Biochemist: This site on HycA, the formate hydrogenlyase regulatory protein, mixes carboxylates, which are costly to strip of water, with hydrophobic side chains and stretches of loop. How does a nanobody satisfy them all?

The target is: MPISYEPDYRTDTIGTYDGGQFFGSVTATLEDGTGANSDWYRFKRWYAVLHRFDHDGGHLDSQLWFAGTSEHEAASIDKAQAWLDALPGRVFGDIAIKLFHVETDGHVFGLVDESELYDGQDHAELLPDDLGFDPPWDGLYDT

The starting nanobody is: QVQLQESGGGLVQAGGSLRLSCAASGNYRSFRYSGWYRQAPGKEREFVAAISVGGKTNYADSVKGRFTISRDNAKNTVYLQMNSLKPEDTAVYYCASLLYDYWGQGTQVTVSS

Structural biologist: The structures and effects I describe are a model's predictions, plausible but untested. Numbering runs sequentially along each chain, and every mutation is in the binder. Each variant is compared with its parent, the best design so far.

Biochemist: Does the F31L/L99K variant retain less affinity than the start?

Structural biologist: No, it's predicted to hold more, and becomes the parent. The start has no reliable placement. Now K99 in CDR3 forms a salt bridge with target D130 and hydrogen bonds to the backbone of target A28 and P128. L31 in CDR1 makes no consistent contact, though neither mutation is tested alone.

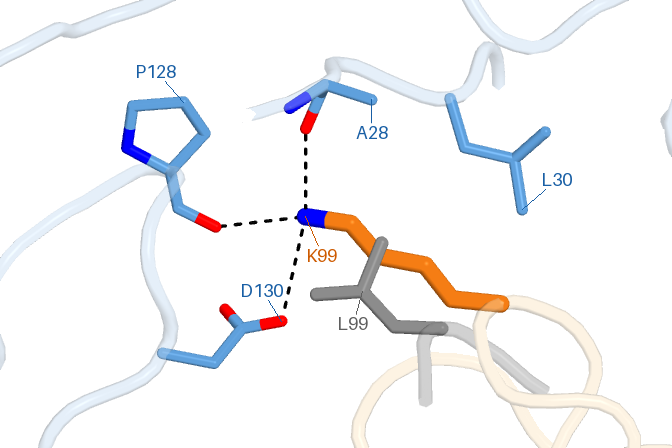
L99K beside target A28, P128 and D130, with the old side chain gray, the new one orange and target residues blue. Only one of the repeated predictions is pictured each time, with dashes for its possible hydrogen bonds; some don't hold up in repeat predictions, and the text doesn't count them.

Biochemist: What's the likely effect of Y28F with L98E?

Structural biologist: Likely a loss in binding, and the placement turns uncertain. Y28 has no stable partner, while L98 grazes target L30, G35 and W40, a nonpolar patch that may resist a carboxylate.

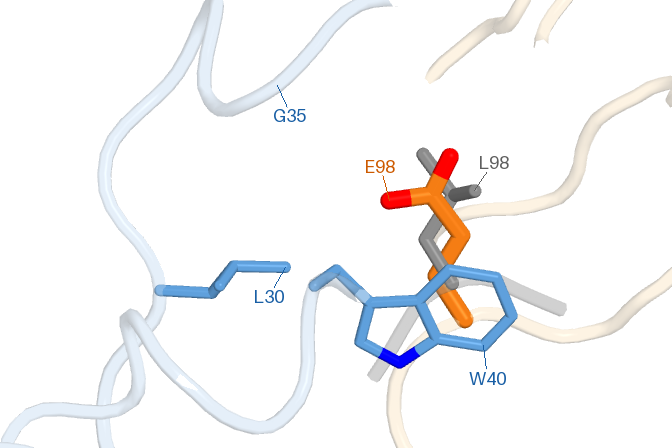
L98E beside target L30, G35 and W40.

Biochemist: How does binding shift, if at all, with S52L and V53I?

Structural biologist: It shifts downward in the model, with no clear docking. In CDR2, S52 brushes target D32 and V53 rests on target L117. Extra hydrophobic bulk may fit poorly there.

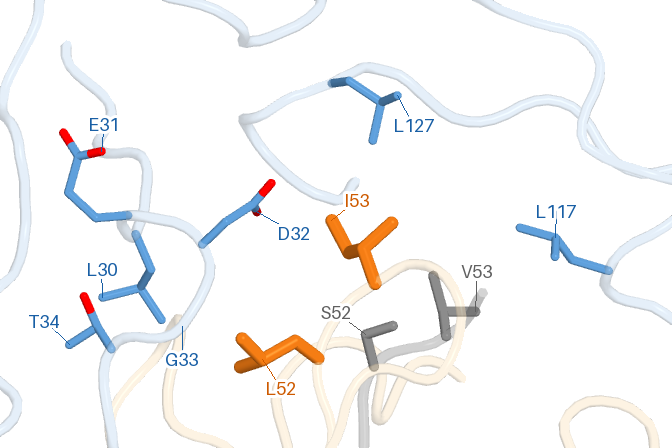
S52L and V53I near target D32 and L117.

Biochemist: What do Y33W and D101T do to binding?

Structural biologist: They're predicted to weaken it greatly. The parent's Y33 skims target L30, and its D101 lies against target W40. The variant has no dependable pose to show which change hurts.

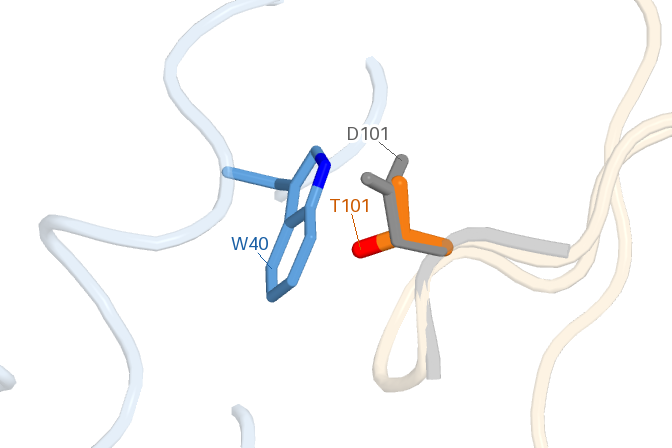
D101T by target W40, overlaid on the parent's pose.

Biochemist: Explain briefly how R29T and R32Y change binding.

Structural biologist: They sharply erode predicted binding and unsettle the pose. R29 pairs with target D134, and R32 with target E114, E125 and D130. Removing both positive charges probably leaves those acids poorly compensated.

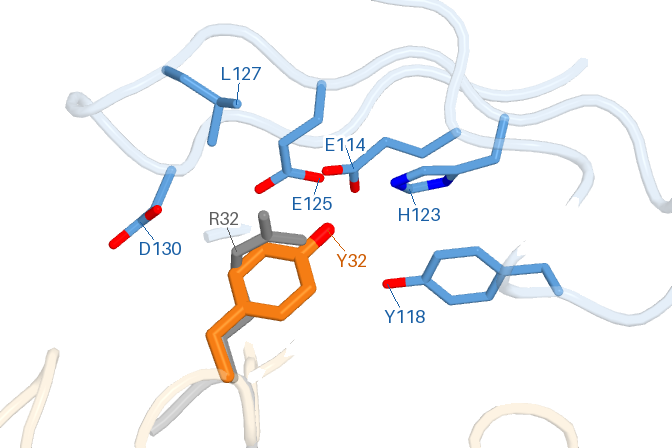
R32Y near target E114, E125 and D130, overlaid on the parent's pose.

Biochemist: Does V53F/D101W retain less affinity than the parent?

Structural biologist: Yes, far less is predicted, with no convincing placement. V53 and D101 already meet target L117 and W40, respectively, and large rings may crowd those contacts.

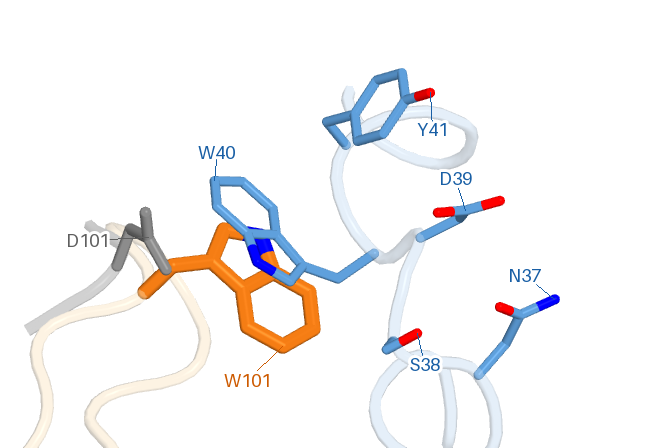
D101W near target S38 and W40, overlaid on the parent's pose.

Biochemist: What's the likely effect of K56Y with D101V?

Structural biologist: Likely a loss, with docking in doubt. K56 lies against target D32, so tyrosine may forfeit a helpful attraction, while valine alters the contact with target W40.

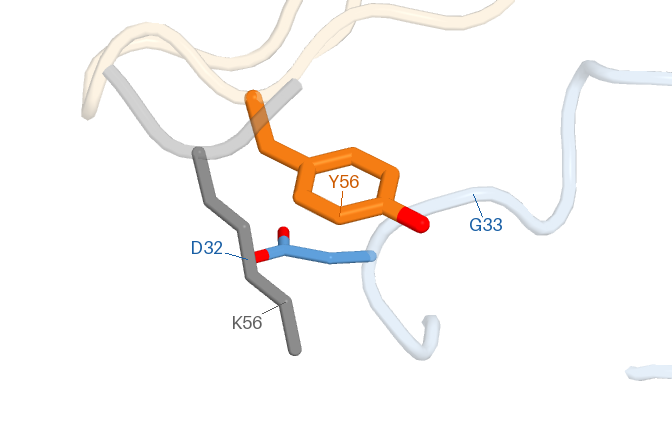
K56Y beside target D32 and G33.

Biochemist: Can you tell me how binding shifts with R29K and Y100S?

Structural biologist: Predicted binding shifts far downward, without a settled pose. R29 touches target H123 and D142 and pairs with D134, while Y100 leans on and hydrogen bonds to target D130. Lysine keeps the charge, but both replacements are shorter and may miss those partners.

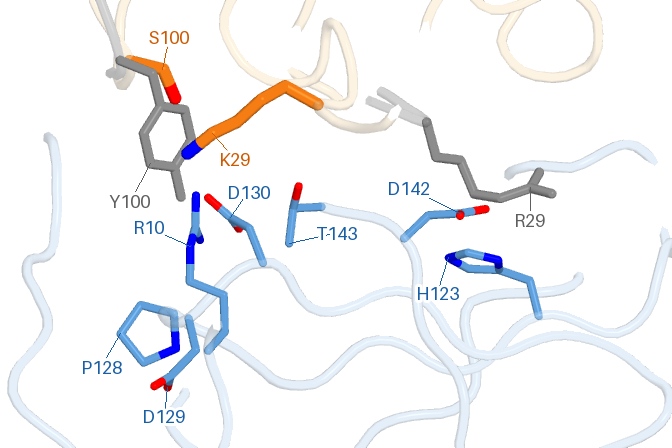
R29K and Y100S near target H123, D130 and D142, overlaid on the parent's pose.

Biochemist: What do S52R and D101Y do to binding?

Structural biologist: They're expected to weaken it greatly. Arginine might seem suited to target D32, which S52 just reaches, but no trustworthy pose emerges. Tyrosine replacing D101 against target W40 could equally be responsible.

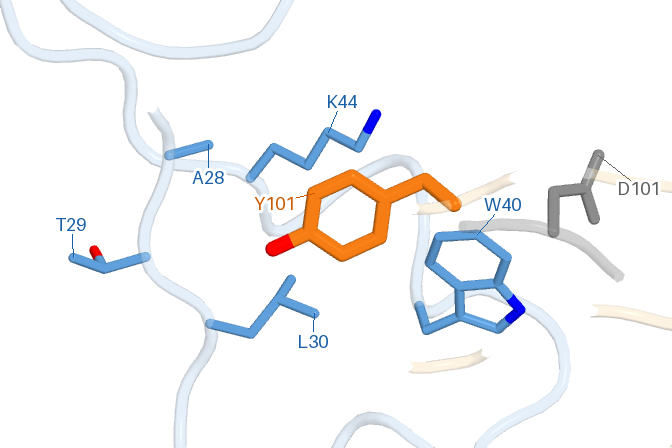
D101Y near target W40 and K44.

Biochemist: How do R29F, N58D and K99L change binding?

Structural biologist: They severely erode predicted binding, leaving the placement unclear. The charges pairing R29 with target D134 and K99 with target D130 disappear, and N58, against target G33, becomes an acid. That net negative shift probably suits this acidic surface badly.

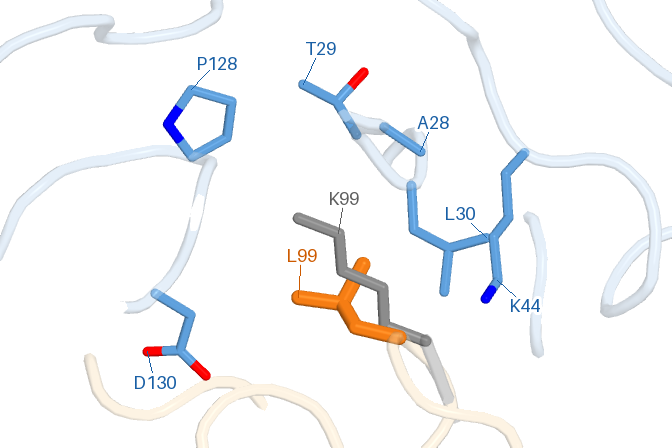
K99L near target A28, P128 and D130.

Biochemist: Does Y33R/K99D retain less affinity than the parent?

Structural biologist: Yes, much less in the model, with no firm docking. Y33R puts a charge by hydrophobic target L30, and K99D swaps the salt bridge to target D130 for possible repulsion. Either could contribute.

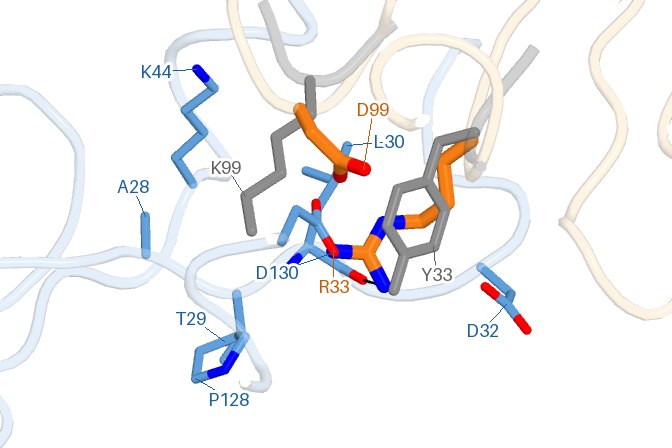
Y33R and K99D near target L30, D32 and D130.

Biochemist: What's the likely effect of Y33F with Y100S?

Structural biologist: Likely a large loss, with an unreliable pose. Y33, lightly touching target L30, loses only its hydroxyl, whereas Y100 loses the ring against target D130. Both variants containing Y100S fare badly, which casts suspicion on serine without isolating it.

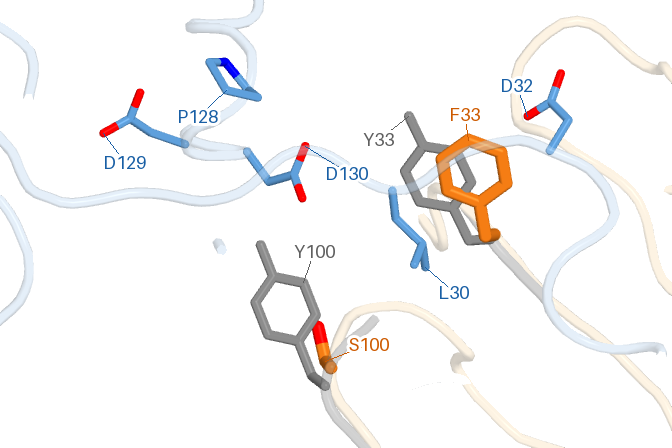
Y33F and Y100S near target L30 and D130, overlaid on the parent's pose.

Biochemist: How does binding shift, if at all, with Y28R and S30R?

Structural biologist: It shifts upward in the model, and this becomes the parent. Neither old residue has a lasting contact. R28 now pairs with target E6, lies against target Y9, L140 and D142, and hydrogen bonds to the target's Y141 backbone. R30 pairs with target E125 and bonds to the target's D130 backbone. Both make main-chain hydrogen bonds with target T143. These gains apparently outweigh binder R29 trading its salt bridge with target D134 for a hydrogen bond to T143.

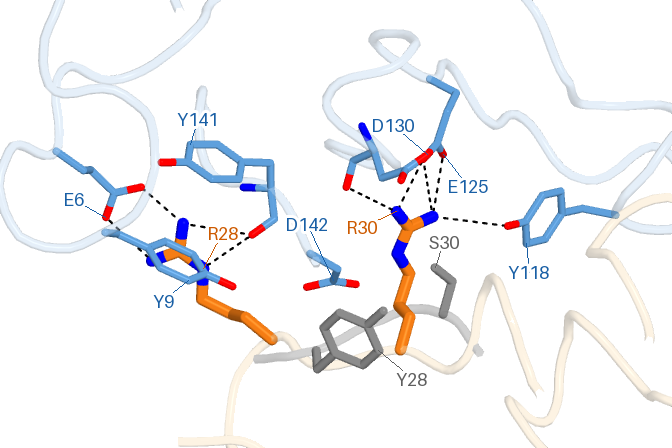
Y28R and S30R near target E6, Y9, E125 and D142, with the old binder overlaid on the new pose.

Biochemist: What do G54E and K99D do to binding?

Structural biologist: Nothing notable; predicted binding holds about steady, and the parent stays. D99 loses lysine's salt bridge and its bonds to target A28 and P128, and sits near the like charge of target D130, though its backbone still bonds to target K44. E54 meets target L117 more fully than glycine does. That contact, or the added CDR1 arginines, may cushion the loss.

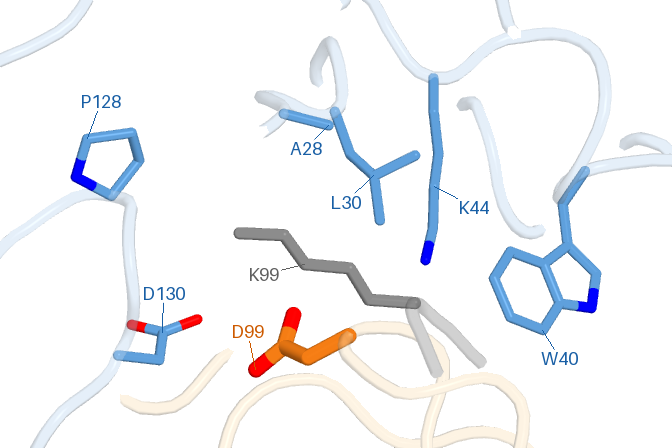
K99D near target A28, K44 and D130.

Biochemist: Explain briefly how Y100K and D101T change binding.

Structural biologist: They sharply erode predicted binding, and the pose becomes doubtful. Y100 hydrogen bonds to target D130 and the D129 backbone, and D101 rests on target W40. Lysine may not replace the ring's contacts, but every variant altering D101 also loses, for reasons its one contact doesn't explain.

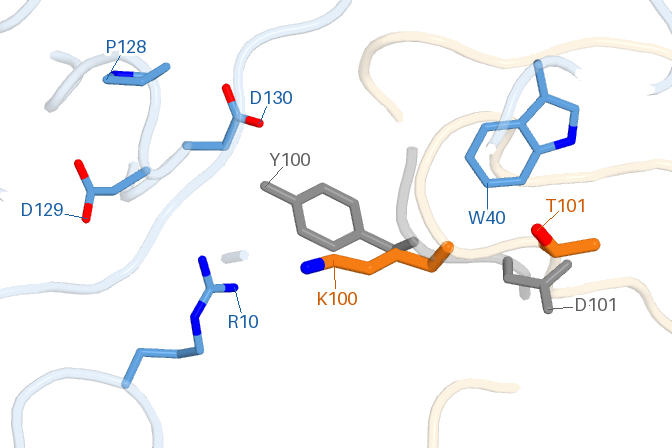
Y100K and D101T near target W40, D129 and D130, overlaid on the parent's pose.

Biochemist: Does R29S/R30S/K99L retain less affinity than the parent?

Structural biologist: Yes, far less is predicted. S29 loses arginine's hydrogen bond to target T143. S30 bonds to target D130 and L99 still touches target L30, but the salt bridges from these positions to target E125 and D130 vanish. Binder R28 also sheds contacts, suggesting the loop loosens.

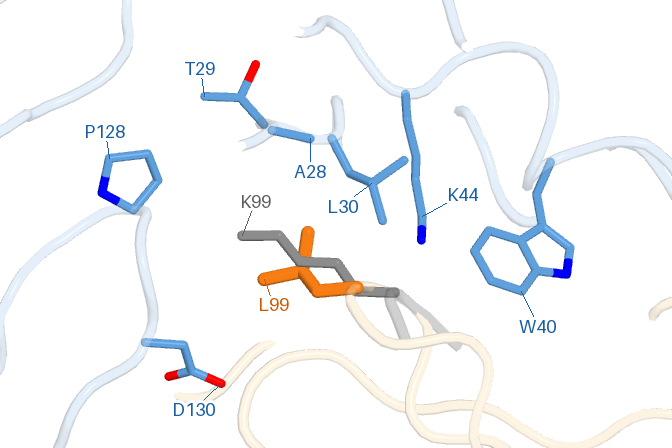
K99L near target L30, K44 and D130.

Biochemist: What's the likely effect of G54R, L98I and Y100R?

Structural biologist: Likely a gain, making this the parent. Where glycine only brushes target L117, R54 lies along it and pairs with target E116. I98 keeps leucine's contact with target W40 and adds G35. R100 gives up tyrosine's bond to the target's D130 side chain but bonds to the D129 and D130 backbone and touches T143, despite the like charge of target R10 nearby. Binder Y33 also gains bonds to the target backbone. No single mutation can take the credit.

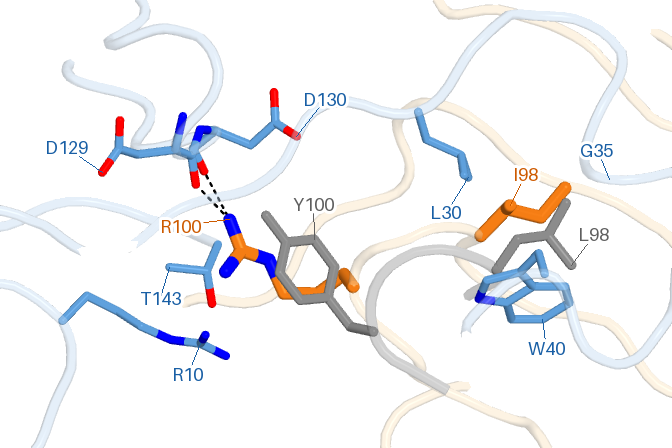
L98I and Y100R near target R10, G35, W40 and D130.

Biochemist: Can you tell me how binding shifts with R28S and R30T?

Structural biologist: Predicted binding shifts downward. S28 and T30 merely touch target D142 and T143, respectively, and the salt bridges to target E6 and E125 go. Binder R100 loses its bonds to the target backbone too. New contacts from binder R29 to target Y118, Q121 and H123 apparently can't compensate.

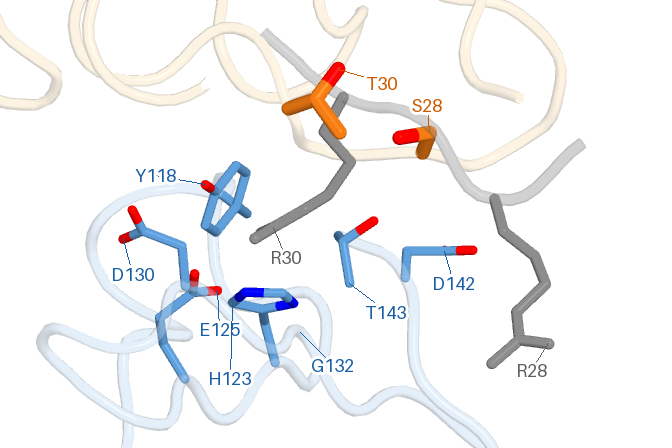
R28S and R30T near target E125, D142 and T143.

Biochemist: Which design comes out best overall?

Structural biologist: The one carrying Y28R, S30R, F31L, G54R, L98I, L99K and Y100R. It's predicted to bind far better than the start, with a confidently modelled interface.

Its sequence is: QVQLQESGGGLVQAGGSLRLSCAASGNRRRLRYSGWYRQAPGKEREFVAAISVRGKTNYADSVKGRFTISRDNAKNTVYLQMNSLKPEDTAVYYCASIKRDYWGQGTQVTVSS

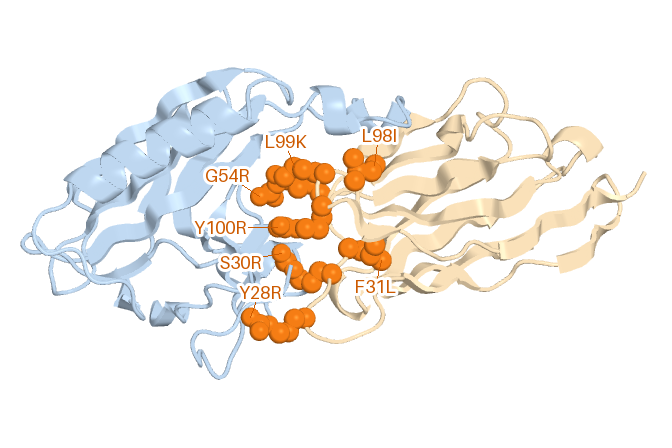
The final complex, with the target pale blue, the binder pale orange and side chains that differ from the start as orange spheres.

Biochemist: So what does this target want from a binder?

Structural biologist: The predictions favor long, positive side chains that reach its acids and backbone carbonyls. In CDR1, that means R28 for target E6, and R30 and R32 for the target's cluster of E114, E125 and D130. Binder R54 serves target E116, and binder K99 serves target D130, although one variant tolerates losing that bridge. Position 100 does well with tyrosine or arginine, both flat-ended hydrogen-bond donors.

Around those charges, they favor modest hydrophobic residues, V53 on target L117 and I98 on target G35 and W40, supported by the binder's Y33 and framework F47 and W103. They argue against stripping the CDR1 arginines, enlarging positions 52 and 53, putting an acid at 98, using serine or lysine at 100, or replacing D101, though each warning rests on mutations made in combination.